# Refining a minibinder against a Micromonospora DUF3168 protein

The surface this binder covers, on a DUF3168 domain-containing protein from Micromonospora, combines the exposed edge of a β-strand with a neighbouring helical face. Small hydrophobic side chains line the helical face, with charged residues around its rim.

Target sequence: MTGRARLVARPLQVALYTALTGSPAVTALLDGRIYDHVPEPAVHPYLVIGEAVEEPDNTHTSFGRQADITLHLWDQVDGFSRPTAIVAALVELLDHQRDALSIVGHRVVSIRFVDVRTLRDSDPRIRHVPVRIRVNTQQEA

Starting binder: NNHHDDDEVTVPEDELAKIIKKWKKLKKKAKKKKKEKKELDYELFATMLDEAFEKNEEKKKKQQ

Structure prediction before any mutation:
Amino acid sequence: MTGRARLVARPLQVALYTALTGSPAVTALLDGRIYDHVPEPAVHPYLVIGEAVEEPDNTHTSFGRQADITLHLWDQVDGFSRPTAIVAALVELLDHQRDALSIVGHRVVSIRFVDVRTLRDSDPRIRHVPVRIRVNTQQEA
Amino acid sequence: NNHHDDDEVTVPEDELAKIIKKWKKLKKKAKKKKKEKKELDYELFATMLDEAFEKNEEKKKKQQ
């Protein structure tokens, strides 16, 4: 290995934003409401790109990363949108689609979905659906 | 509900992978028919995932 290991978290967040906003299906379901910082007031549904948790995943000849990142869906229970249908659009865009993400400085090796959860909000009319994705990368020279 | 752990229901990786695999297989079969099914394809996935959440919520209640 030559050079130094570089973190992937920030470039991954940028790549996800680009991929999500570039998807007609995802954009239509969210009316373009894809955020890293939620505006006030927020209009539902929306998606928040969460923080990444990463660790080394090196080979003998290269630096690699494994990163878990959560996409947070926020919706209203009495609205017309279904967060689980939005998850379908995310799966179609990202699951085993390594070309869906262009991460500056890193080649995508794999993308897969880890879990989907539902959380009760203090406001019972709000649905919070975190979607966890795992991305393995190899650092480019 | 006074316990934060009771506020979360998960579809874990093995269950989610099965749902995704089944959905992709069904999409292949449907592709031999006419188009206009993208919304129906998403609704099918949504139904499978909502059913998994309902089932896992019931399991959590029985364990409590």

The 64-residue binder pairs a short strand with target residues Val114 to Arg120. Its two helices lie across the target helix bearing Thr84, Val87, Ala88, Val91 and Glu92. All structures and effects described here are model predictions, untested by experiment. Each round applies the binder substitutions in its heading to the best design so far.

## Round 1: Asn1 to Glu, Lys24 to His, Ala46 to Asn

Predicted binding is much weaker, and the starting design stays. In the first helix, His24 only grazes target Asp95, where lysine formed a salt bridge. In the second, Asn46 adds hydrogen bonds to target Thr84 and Ala85, but binder Asp50 loses its own bond to Thr84, and binder Tyr42 loses some packing. The larger side chain may unsettle its neighbours. Position 1 makes no lasting contact in either form.

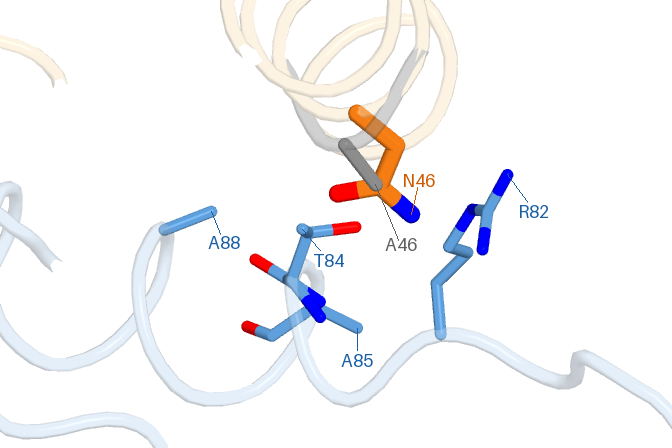
Ala46 to Asn near target Thr84 and Ala85, with the old side chain gray, the new one orange and target residues blue. In every panel, a dashed line is a polar contact in that particular model; the discussion ignores those that don't recur across predictions.

## Round 2: Glu13 to Ile, Phe45 to Trp, Leu49 to Asn

The modelled interface deteriorates sharply, and the variant cannot be placed reliably. In the starting design, Glu13 opens the first helix against target Val114, while Phe45 and Leu49 in the second helix cover target Val87. A bulkier ring and a polar amide may both fit that hydrophobic patch poorly.

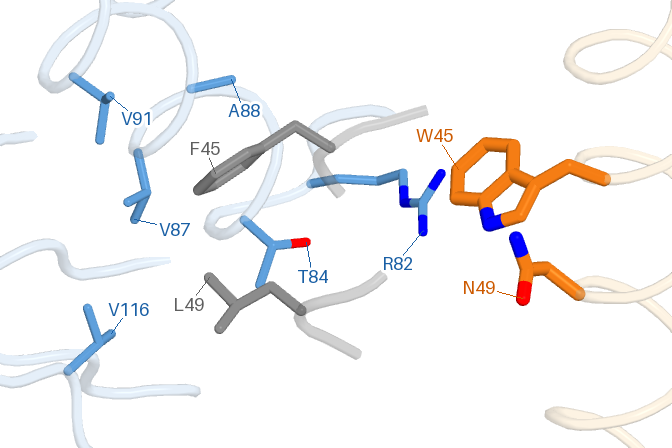
Phe45 to Trp and Leu49 to Asn, laid onto the earlier pose near target Thr84, Val87 and Ala88.

## Round 3: Val11 to Gly, Glu13 to Arg, Lys24 to Tyr, Leu49 to Phe

Predicted binding is far weaker, with no dependable binding arrangement. Binder Val11 pairs with target Val116 through its backbone. Glycine retains those backbone groups, but its flexibility could loosen the strand. Tyr24 also removes the charge that faced target Asp95.

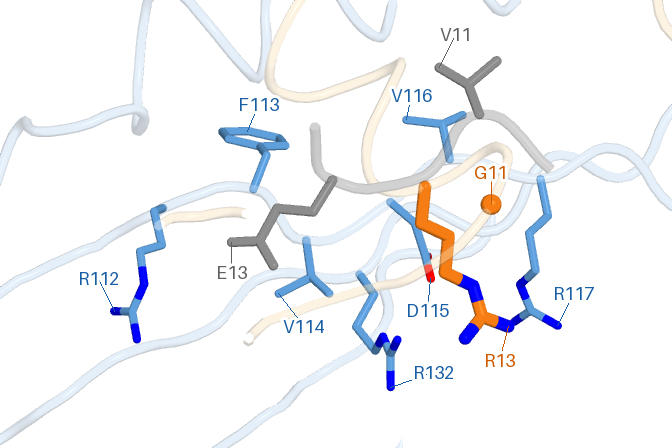
Val11 to Gly and Glu13 to Arg, laid onto the earlier pose beside target Arg112, Val114 and Val116.

## Round 4: Glu13 to Arg, Leu16 to Met, Ala46 to Tyr, Asp50 to Glu

This combination makes the modelled interface much worse and leaves the binder's position uncertain. Originally, binder Leu16 packs against target Phe113, Asp115 and Val116, while binder Ala46 and Asp50 meet target Thr84. Longer side chains may not fit these spaces, though no single cause can be identified.

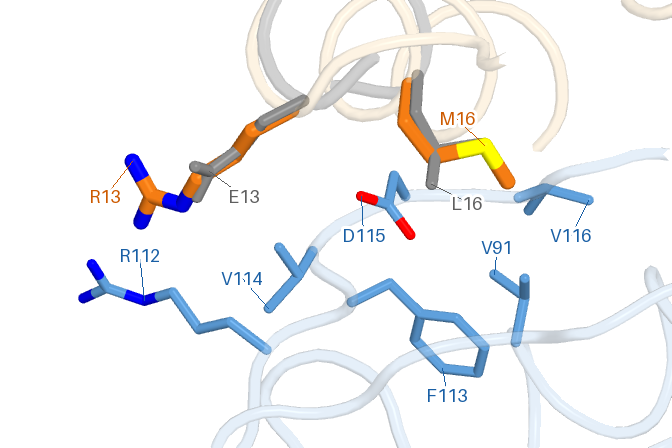
Glu13 to Arg and Leu16 to Met near target Phe113, Val114 and Val116.

## Round 5: Glu13 to Ile, Ala46 to Tyr, Phe53 to Tyr

Predicted binding weakens greatly, and no convincing complex emerges. Tyrosine at 46 places a large ring where a methyl group met target Thr84 and Ala85, so crowding is plausible. Tyr53 adds a hydroxyl to the ring that spanned the target's helix and strand.

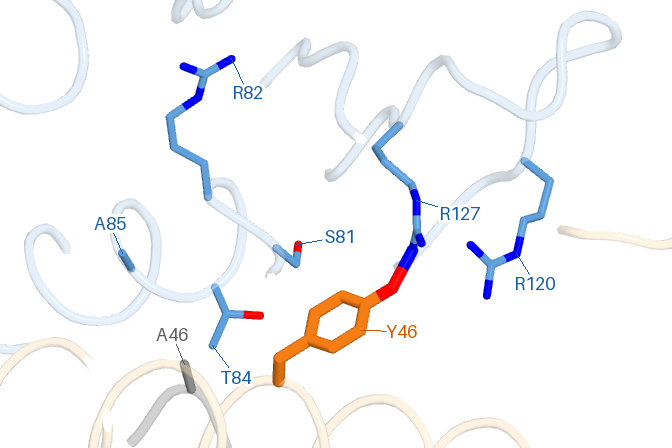
Ala46 to Tyr near target Arg82, Thr84 and Ala85.

## Round 6: Thr10 to Trp, Leu16 to Gln, Lys24 to Asn, Ala46 to Asn

The modelled interface deteriorates severely, leaving the new contacts unknown. Binder Thr10 had rested against target Asp115 and Arg117, where tryptophan would need more room. Gln16 brings polarity to a largely hydrophobic contact, and Asn24 cannot form a salt bridge with target Asp95. Any of these could contribute.

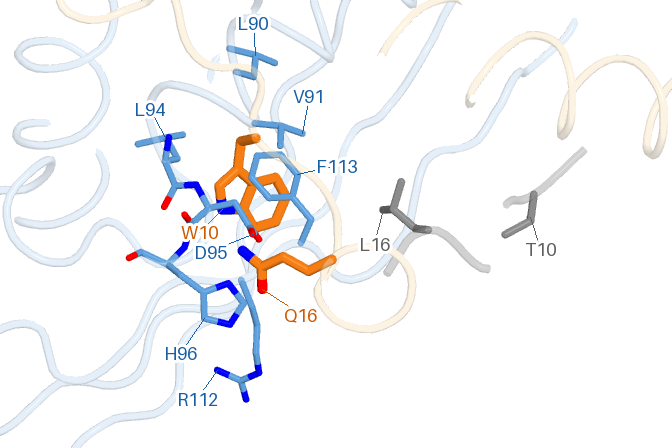
Thr10 to Trp and Leu16 to Gln, laid onto the earlier pose with target Val91, Leu94 and Phe113.

## Round 7: Asp7 to Asn, Tyr42 to Phe, Asp50 to Asn, Glu54 to Ala

Predicted binding is essentially unchanged, so the starting design remains the best design so far. Asn7, just before the binder's strand, loses the salt bridge to target Arg120 but keeps the backbone hydrogen bond. Phe42 gives up a hydrogen bond to target Glu92, retains the packing and also reaches target Ala85.

Asn50 loses the salt bridge to target Arg82, still bonds to Thr84 and now touches target Phe80. Position 54 stays out of contact. Preserving shape seems to make these polar losses tolerable.

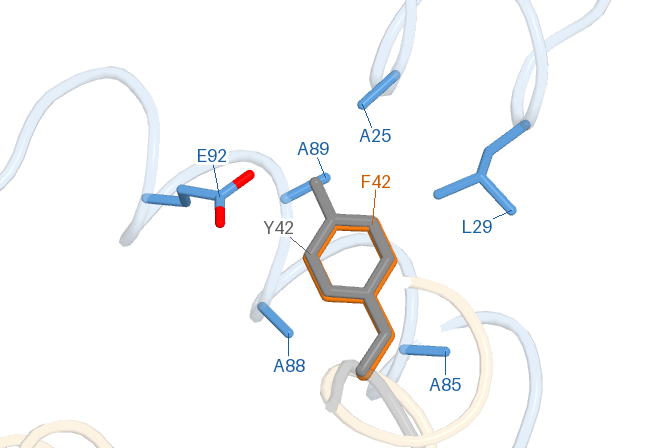
Tyr42 to Phe among target Ala25, Leu29, Ala88 and Glu92.

## Round 8: Glu8 to Ala, Lys24 to Arg, Tyr42 to Asn, Phe53 to Trp

Here the modelled interface is far poorer, and the binder has no trustworthy placement. Ala8 removes the strand's charge partner for target Arg117. Asn42 is probably too small and polar to replace a ring that reached target Ala25, Leu29, Ala88 and Ala89. The effects of Arg24 and Trp53 cannot be separated from these.

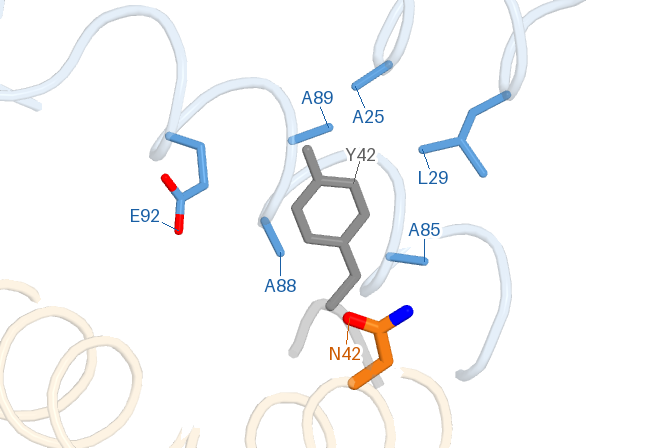
Tyr42 to Asn near target Ala25, Leu29, Ala89 and Glu92.

## Round 9: Glu8 to Asp, Val9 to Ile, Lys24 to Arg, Tyr42 to His

Predicted binding falls steeply. Along the binder's strand, Asp8 keeps the salt bridge to target Arg117, though not the packing against it, and Ile9 keeps the backbone bond to target Thr118. Arg24 retains the salt bridge to target Asp95 and adds packing and a bond to its backbone, while binder Ile20 loses touch with Asp95.

His42 still bonds to target Glu92 but no longer reaches Ala25 or Leu29, and binder Lys38 loses its salt bridge to Glu92. Together with round 7, this suggests that hydrophobic reach matters more at 42 than hydrogen bonding.

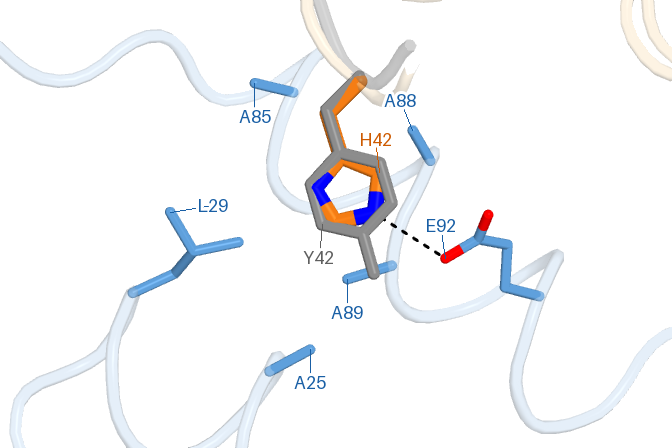
Tyr42 to His with target Ala25, Leu29, Ala88 and Glu92.

## Round 10: Glu13 to Arg, Lys38 to Phe, Phe45 to Ala, Phe53 to Leu

A large deterioration of the modelled interface follows, with no credible docking. Ala45 and Leu53 strip aromatic rings from the second helix, probably leaving gaps over target Val87 and Val116. Phe38 removes a positive charge that paired with target Glu92.

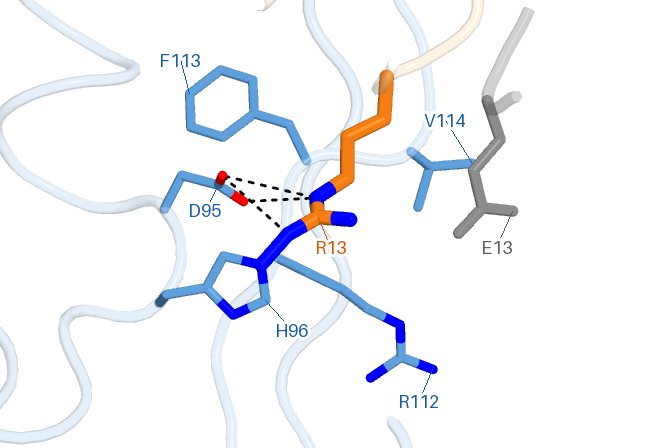
Glu13 to Arg near target Arg112, Phe113 and Val114.

## Round 11: Glu8 to Lys, Ala46 to Glu, Leu49 to Phe

Binding is predicted to be much weaker, and the complex is too uncertain to inspect. Lys8 reverses the charge facing target Arg117. Glu46 and Phe49 both add bulk beside target Thr84, which may keep the second helix from settling.

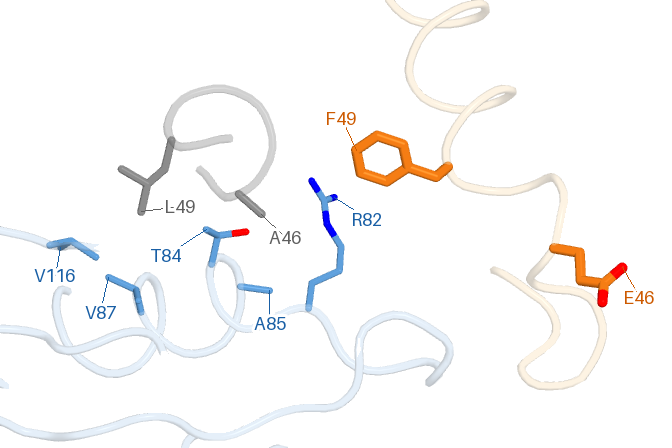
Ala46 to Glu and Leu49 to Phe, laid onto the earlier pose near target Thr84, Ala85 and Val87.

## Round 12: Asn2 to Asp, Asp7 to Asn, Lys24 to Arg, Lys27 to Val

Predicted binding is stronger, and this variant becomes the best design so far. Arg24 keeps the salt bridge to target Asp95, packs against it and bonds to its backbone, as a broad guanidinium group can. Binder Ile20 again loses contact with Asp95.

Asn7 keeps its backbone bond and packing with target Arg120 without the salt bridge. Val27, in the first helix, gives up the salt bridge to target Glu92, and position 2 remains free of steady contacts. Arg24 is a plausible contributor, but it is not isolated here and also appeared in the much poorer variants of rounds 8 and 9.

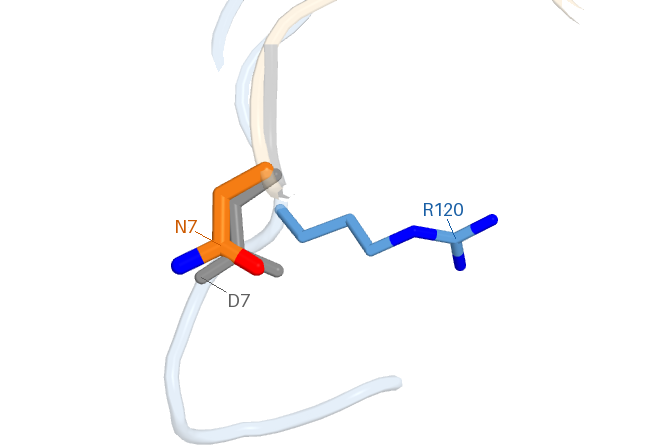
Asp7 to Asn beside target Arg120.

## Round 13: Glu8 to Lys, Glu13 to Gly, Arg24 to Ala

The modelled interface worsens greatly, so the round 12 design stays. Lys8 still packs against target Arg117 and Leu119, but a salt bridge becomes a meeting of like charges. Gly13 keeps only the backbone bond to target Val114, and Ala24 no longer reaches target Asp95. Binder Leu16 also loses contact with target Asp115, and binder Asp50 its salt bridge to target Arg82. Poorer charge matching probably contributes.

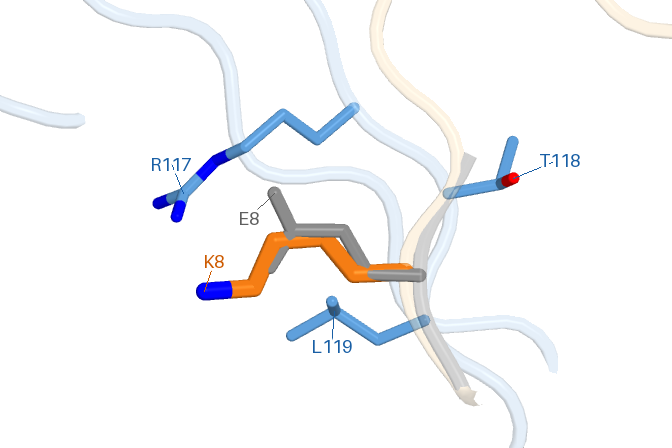
Glu8 to Lys beside target Arg117, Thr118 and Leu119.

## Round 14: Glu13 to Phe, Glu43 to Arg, Phe53 to Leu

Predicted binding is again far weaker. Phe13 keeps the contacts with target Val114 and adds packing against Arg112. Leu53, however, touches only target Thr118, where phenylalanine also reached Thr84, Val116 and Arg117. Binder Leu49 now contacts Val116, apparently without compensating. Arg43 loses a faint contact with target Arg82, and binder Asp50 loses its salt bridge to that residue.

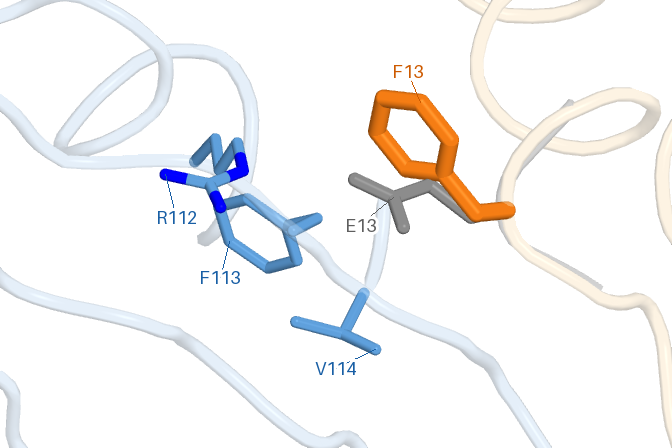
Glu13 to Phe near target Arg112, Phe113 and Val114.

## Round 15: Glu13 to Pro, Tyr42 to Phe, Phe45 to Tyr, Ala46 to Gly

The modelled interface deteriorates drastically, and the binder's orientation is unresolved. Phe42 was tolerated in round 7, which points suspicion elsewhere. Pro13 lacks the backbone NH that could bond to target Val114, Tyr45 brings a hydroxyl toward target Val87 and Ala88, and Gly46 may destabilize the second helix.

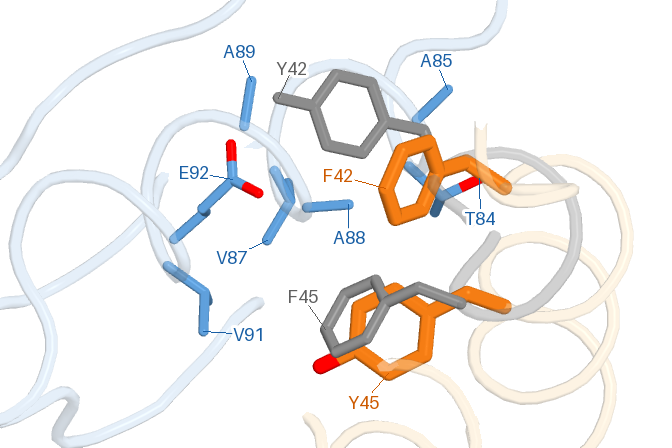
Tyr42 to Phe and Phe45 to Tyr, laid onto the earlier pose near target Val87, Ala88 and Glu92.

## Round 16: Val9 to Thr, Lys35 to Val, Glu43 to Ala

The modelled interface improves, and these substitutions are carried forward. Thr9, branched like valine and well suited to a strand, keeps the backbone bond to target Thr118. Loop position 35 has no steady target contact before or after, and Ala43 only brushes target Arg82, as glutamate did. The contacts do not explain the gain.

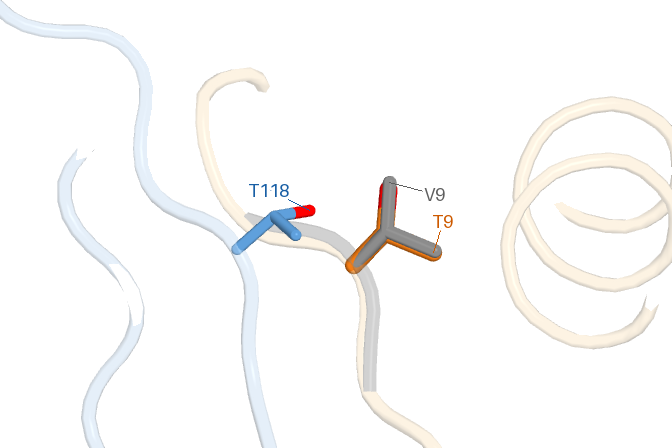
Val9 to Thr beside target Thr118.

## The resulting design

The round 16 design is the best overall, with a confidently modelled interface and stronger predicted binding than the start. It carries Asn2 to Asp, Asp7 to Asn, Val9 to Thr, Lys24 to Arg, Lys27 to Val, Lys35 to Val and Glu43 to Ala.

Final binder: NDHHDDNETTVPEDELAKIIKKWRKLVKKAKKKKVEKKELDYALFATMLDEAFEKNEEKKKKQQ

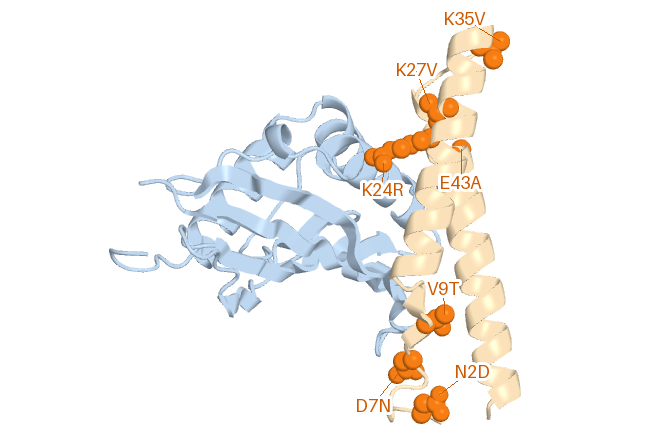
The final complex, with the target pale blue, the binder pale orange and side chains that differ from the start as orange spheres.

## What this target wants from a binder

The predictions favor backbone pairing from binder positions 7, 9, 11 and 13 to target Arg120, Thr118, Val116 and Val114. They also favor an acidic side chain at 8 facing target Arg117, a long basic one at 24 facing target Asp95, and Lys38 opposite target Glu92. The salt bridges from positions 7, 27 and 50 appear dispensable.

Hydrophobic packing carries the rest. Binder Leu16 rests on the target strand, while Ile20, Trp23, Phe45 and Leu49 cover the target helix. The models favor tyrosine or phenylalanine at 42 to reach target Ala25 and Leu29, a small alanine at 46, and phenylalanine at 53 to span helix and strand.

Since substitutions always came in groups, the cautions are inferences. The predictions argue against extra bulk at 46, resized or more polar side chains in the hydrophobic core, a positive charge at 8, and glycine or proline along the paired backbone.